User: The target is a STAS domain-containing protein from an Aquabacterium species: MTSDYALPAELTIYTIGEVHAQCLNWMKQDQAEHIRLRINAGEVTEVDAAGIQLLLSLSKSLLADHRELQLLSPSTALAAACSALGVDSLLGSPERKGAAQ

The starting design is a 70-residue minibinder: SFYYAAFREFFDILLKSGKLTSRFFKTLLETGEIFMKDMSPEERKEFREEQKEALRIYRELYGEDFEEEE

Computed backbone of the complex, before any changes:
């Protein structure tokens, strides 16, 4: 198996078509090995609403297959964008397990 | 759980938090067009229905005609 796919530094409307295709290919490559699809998010420096929409869409698609999205080492820029837009659940916090917050 | 479900979920989040601007909404619609290239005909139909509903809600709340072909 190859190393995990890594999101590029720019995750915006201008790059989202390429990133979408790359994520779909990664999904197909990895599906037999792991329930959790691992994606490295440490290099992201720029993200807009399109980037967040992509990650949400990927997460929902995986859930339909009883799989989960796992973002590894989410960058400060990505974490800030998720917090600002109210989608912290994308970051995979384990503290949600026993509480609804 | 599908690609279009994430569109509506994100729209609702932005709307409830007061962060939905016309620029953000336009970006969501444009992103959806990109995603439709990989959708089945059934998924595309459902996504267009979600787009119509989101446009209707947006117009009701902001009083703007946002529907454009360009």

How does it sit?

Model: Two binder helices lie against a mostly helical face of the target. In the first, F10 nestles among target A49, I52, Q53, L56, L85 and V87, while E9 forms a salt bridge with target K60. In the second, T27, L28, T31, I34, F35 and D38 cover a stretch including target A50, Q53, I16 and H20. Every structure and binding effect here is computed, not measured.

User: Does F2N/A6G/E30K reduce the binder's affinity for the target?

Model: No, predicted affinity increases, making this the incumbent, the best design so far. Binder N2 grazes target K60, S61 and A64, where F2 had no steady contact. G6 rests more lightly on target L56 and S57 than alanine, K30 leans more firmly on target I13, and binder Y3 gains target L24. No single replacement can take the credit.

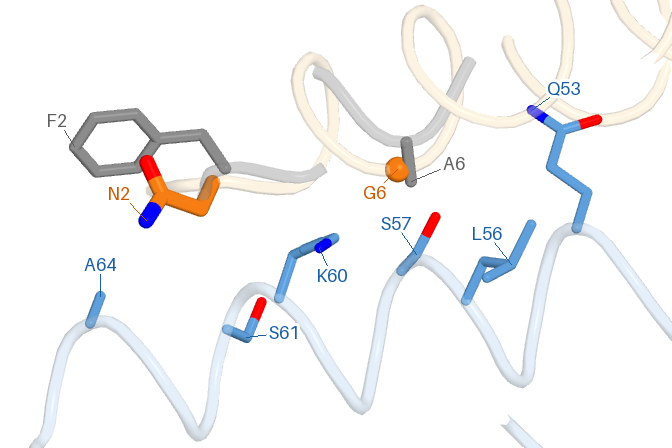
F2N and A6G near target L56, S57, K60 and S61, with old side chains gray, new ones orange and target residues blue. Here and below, any dashes link polar atoms that lie close in one sampled model; some don't hold up in repeat predictions, and the text doesn't count them.

User: Is F10Y a neutral change as far as binding goes?

Model: No, it's predicted to be detrimental. Tyrosine keeps most of phenylalanine's contacts but loses target V87. Its hydroxyl probably suits this largely nonpolar pocket poorly.

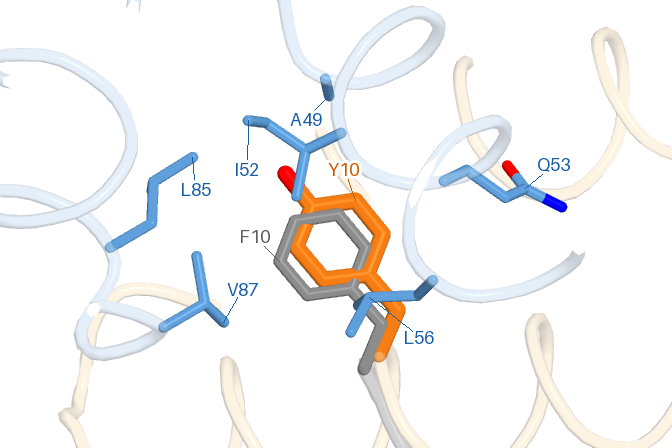
F10Y among target A49, I52, Q53, L56, L85 and V87.

User: Is the E9N/I13R variant a stronger or weaker binder than the incumbent?

Model: Far weaker in the prediction, with no reliable placement on the target. Asparagine cannot keep E9's salt bridge to target K60, and arginine brings charge where binder I13 lay against target G86 and V87. Either could be responsible.

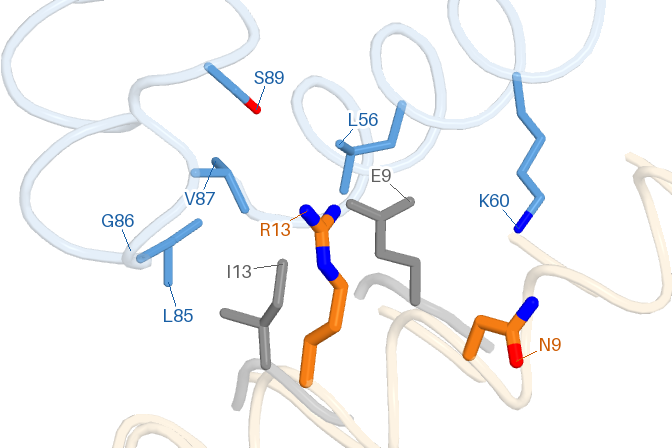
E9N and I13R near target K60, G86 and V87.

User: Would L28P help or hurt the interaction?

Model: It's expected to hurt badly, leaving the binding arrangement uncertain. Binder L28 rests against target Q53 from within the second helix. Proline lacks the backbone NH that helical hydrogen bonding needs, so it may distort that helix.

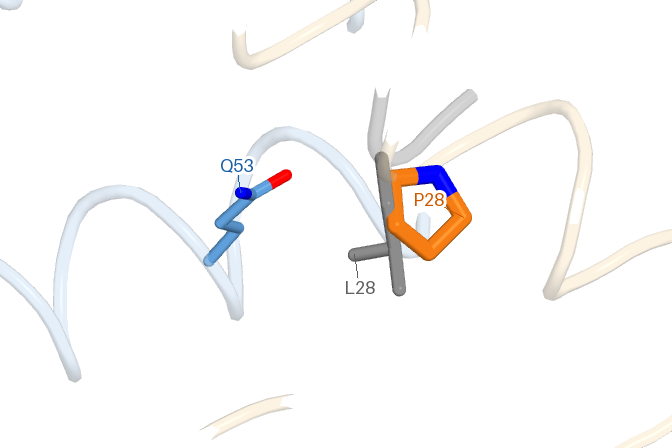
L28P beside target Q53.

User: Tell me whether F7I leaves binding better or worse than the incumbent's.

Model: Worse, as modelled. Binder F7 brushes target Q53 and S57, and isoleucine reaches only Q53. Such light contacts explain little; the ring may also support the binder's own fold.

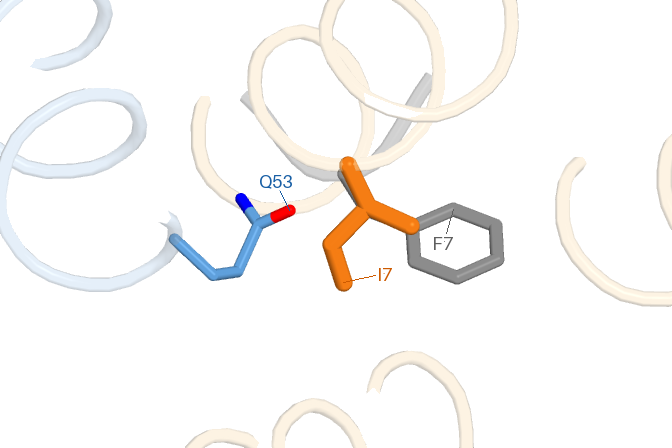
F7I beside target Q53.

User: Does F10H reduce affinity?

Model: Yes, predicted affinity falls sharply. Histidine retains target A49, I52, Q53 and L56 but loses L85 and V87. A smaller, more polar ring apparently cannot fill the hydrophobic pocket.

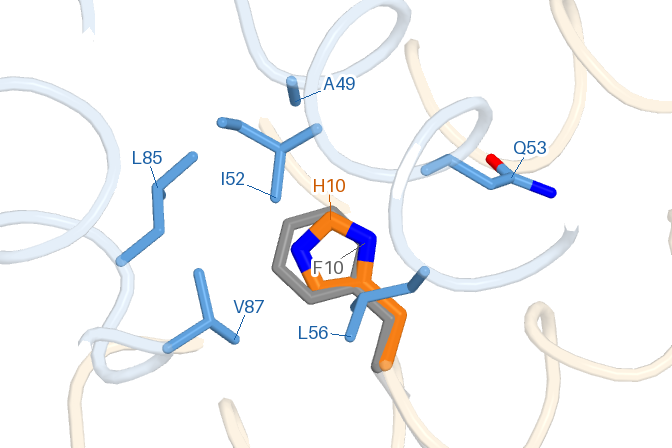
F10H among target A49, I52, L56, L85 and V87.

User: Is N2R/F7V/L14S neutral for binding?

Model: No, it's predicted to be very detrimental, and the binder finds no dependable position. Arginine puts positive charge near target K60, valine removes the ring at binder position 7, and serine replaces the leucine touching target L85. Their effects can't be separated.

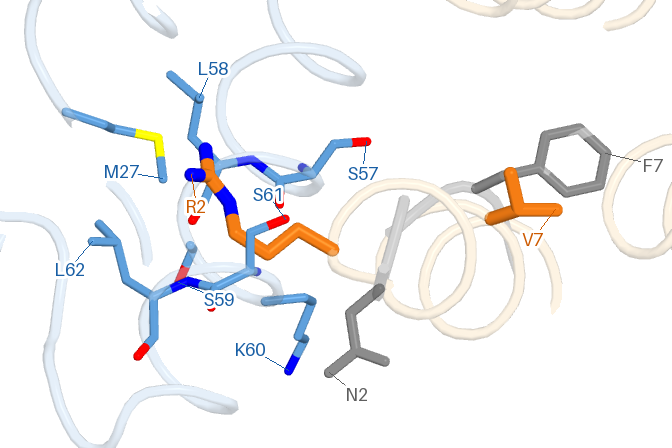
N2R and F7V, superimposed on the incumbent's placement, near target S57, K60 and S61.

User: Is the F10Q variant stronger or weaker than the incumbent?

Model: Much weaker, by prediction. Glutamine holds target I52, Q53 and L56 but gives up A49, L85 and V87. Binder F7 settles closer against target Q53, yet that seems a poor exchange for a broad, nonpolar ring in the pocket.

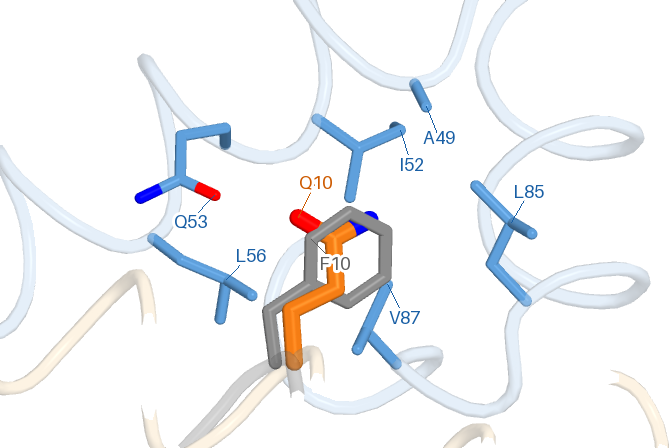
F10Q among target A49, I52, L56, L85 and V87.

User: Would F10L/K19H help or hurt?

Model: The prediction is that it hurts greatly. Leucine loses the same target residues as glutamine, hinting that hydrophobicity without the ring's reach is insufficient. But binder H19 also drops K19's hydrogen bond to the backbone of target A84, and binder T27 leaves target A49, so the blame may be shared.

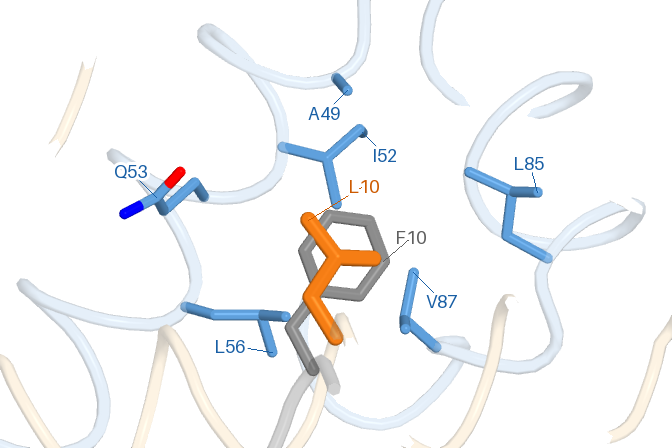
F10L among target A49, I52, L56, L85 and V87.

User: Tell me whether G6I leaves binding better or worse.

Model: Far worse, as computed. Isoleucine presses on target L56, S57 and K60, which glycine only skims. Meanwhile binder Y3 loses target L24, E9 loses its close fit against K60, and F10 loses V87. The added bulk probably props the helix away from the target.

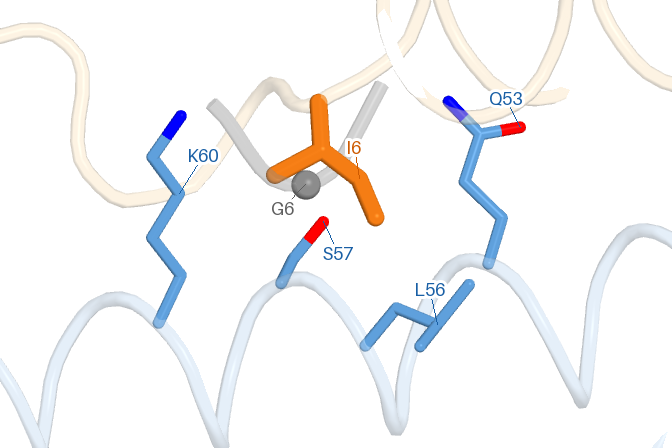
G6I facing target L56, S57 and K60.

User: Does N2Y/Y3H/L14V reduce affinity?

Model: Yes, modelled affinity decreases. Binder Y2 gains contact with target L24 and a backbone hydrogen bond to S61. However, H3 trades Y3's contacts with target H20, L24 and S57 for a backbone hydrogen bond to S57, and V14 loses target L85. Together, the losses seem to outweigh the gains.

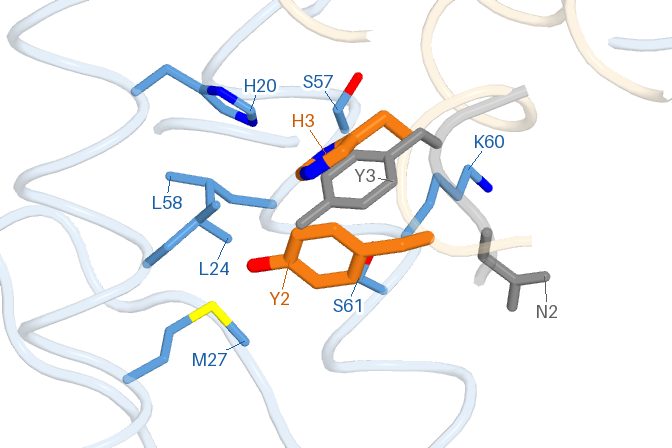
N2Y and Y3H near target H20, L24, S57 and S61.

User: Is Y4H a neutral change?

Model: No, it's predicted to be beneficial, and it joins the incumbent. Neither tyrosine nor histidine at binder position 4 touches the target steadily, so the contacts don't explain the gain.

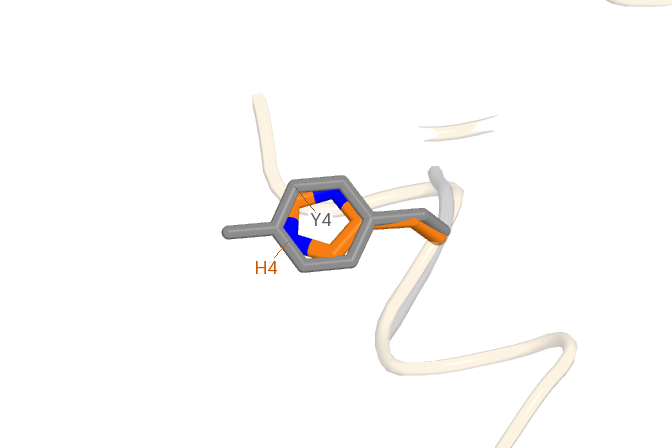
Y4H, with no target residue close enough to draw.

User: Is the E9P/K19R variant stronger or weaker than the incumbent?

Model: Predicted to be far weaker. Proline removes the salt bridge to target K60 and may disturb the binder's first helix. R19 only grazes target L85, whereas K19 lay against target A84 and hydrogen-bonded to its backbone. Both could matter.

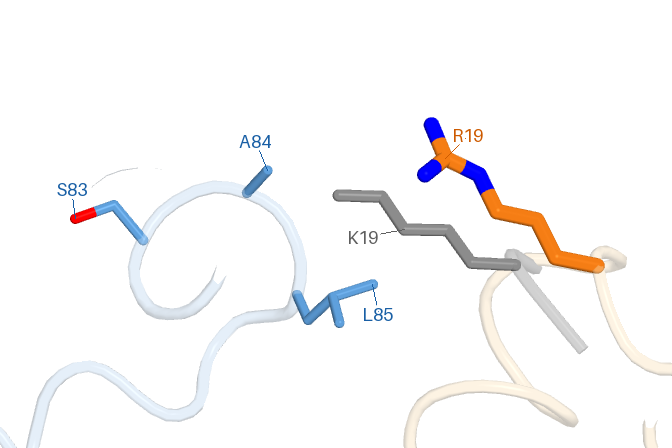
K19R near target S83, A84 and L85.

User: Would S1I/L28F help or hurt?

Model: It's expected to hurt a great deal. Binder I1 reaches target L24, M27, S57 and L58, where serine only brushed S61, and N2 settles against target S61. But F28 meets target A49 instead of Q53, losing L28's contact and backbone hydrogen bond there. The binder may have shifted, so the added contacts need not mean a better fit.

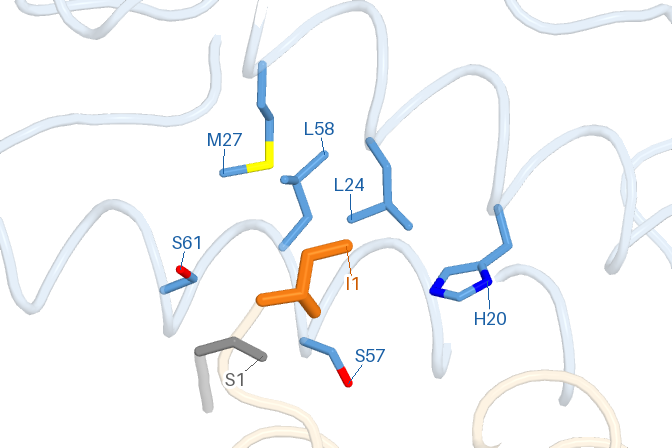
S1I near target L24, M27, S57 and L58, with the old binder superimposed on the new placement.

User: Tell me whether L14T/D38H leaves binding better or worse.

Model: Better in the prediction, and both replacements enter the incumbent. Binder T14 touches target L85 more lightly than leucine, while K19 now rests on it. H38 keeps aspartate's partners, target H20 and L24, and binder N2 gains a backbone hydrogen bond to target S61. A ring may suit those partners better than a carboxylate, but neither replacement is tested alone.

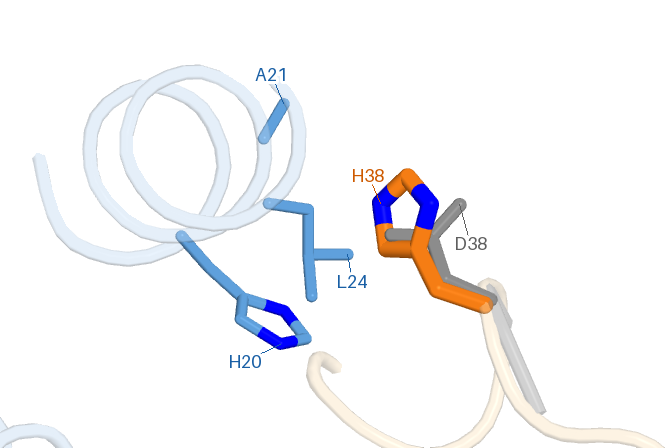
D38H beside target H20, A21 and L24.

User: Does G32A reduce affinity?

Model: Yes, computed affinity decreases. Both residues only skim target Q53. Binder L28 gains a backbone hydrogen bond to Q53, but T27 loses target A49 and A50, and N2 loses its bond to target S61. Even a methyl group may nudge the helix out of place.

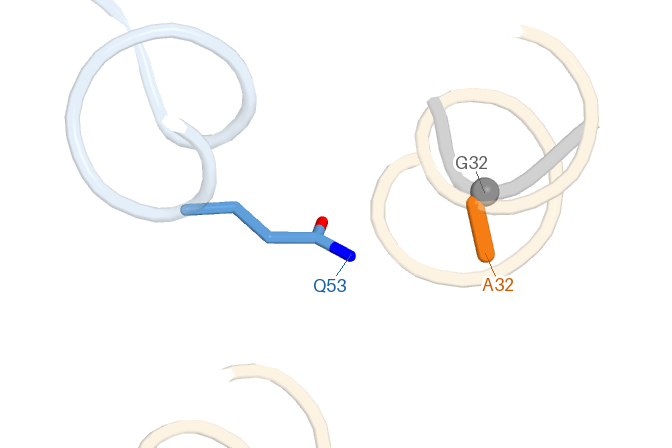
G32A beside target Q53.

User: Is E9R neutral?

Model: No, it's predicted to be strongly detrimental. Binder E9 lies against target L56 and pairs with K60; arginine instead puts a like charge beside that lysine, which probably repels it. Binder N2 also loses target K60, and T31's new contact with target I16 doesn't compensate.

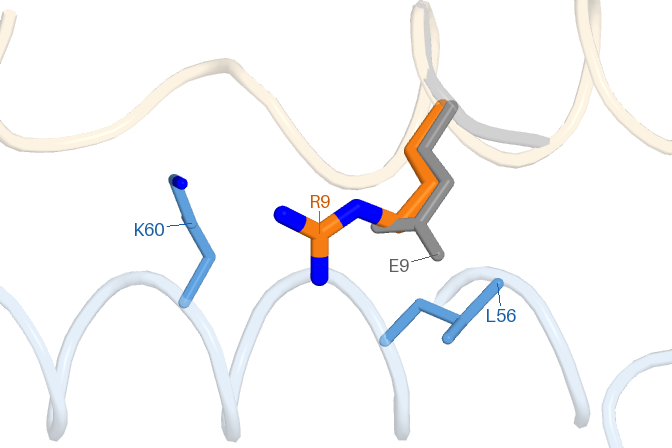
E9R near target L56 and K60.

User: Which design comes out best overall?

Model: The incumbent carrying F2N/Y4H/A6G/L14T/E30K/D38H. Its predicted binding is far better than the starting design's, and its interface is modelled with confidence.

Its sequence is: SNYHAGFREFFDITLKSGKLTSRFFKTLLKTGEIFMKHMSPEERKEFREEQKEALRIYRELYGEDFEEEE

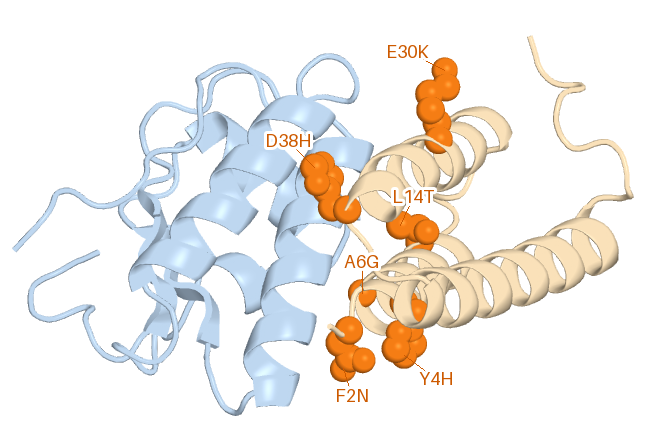
The final complex, with the target pale blue, the binder pale orange and side chains that differ from the start as orange spheres.

User: What does this target want from a binder?

Model: The predictions favor phenylalanine at binder position 10, filling the pocket between target A49, I52, L56, L85 and V87; tyrosine, histidine and glutamine each do worse. They also favor a negative charge at position 9, opposite target K60, and glycine at positions 6 and 32, where room seems tight.

Around these, the best model uses binder Y3, F35 and H38 against target H20, I34 and F35 against target I16, and F24 and K19 against target L85. Binder T27 and T31 cover target A50, and N2 hydrogen-bonds through the backbone to target S61. These contacts look worth keeping, though none is tested by a lone replacement. F7 and L28 also appear worth retaining.

The predictions argue against polar groups in the pocket, positive charge at position 9, proline in the binder's helices, and bulk that adds local contacts at the expense of those elsewhere.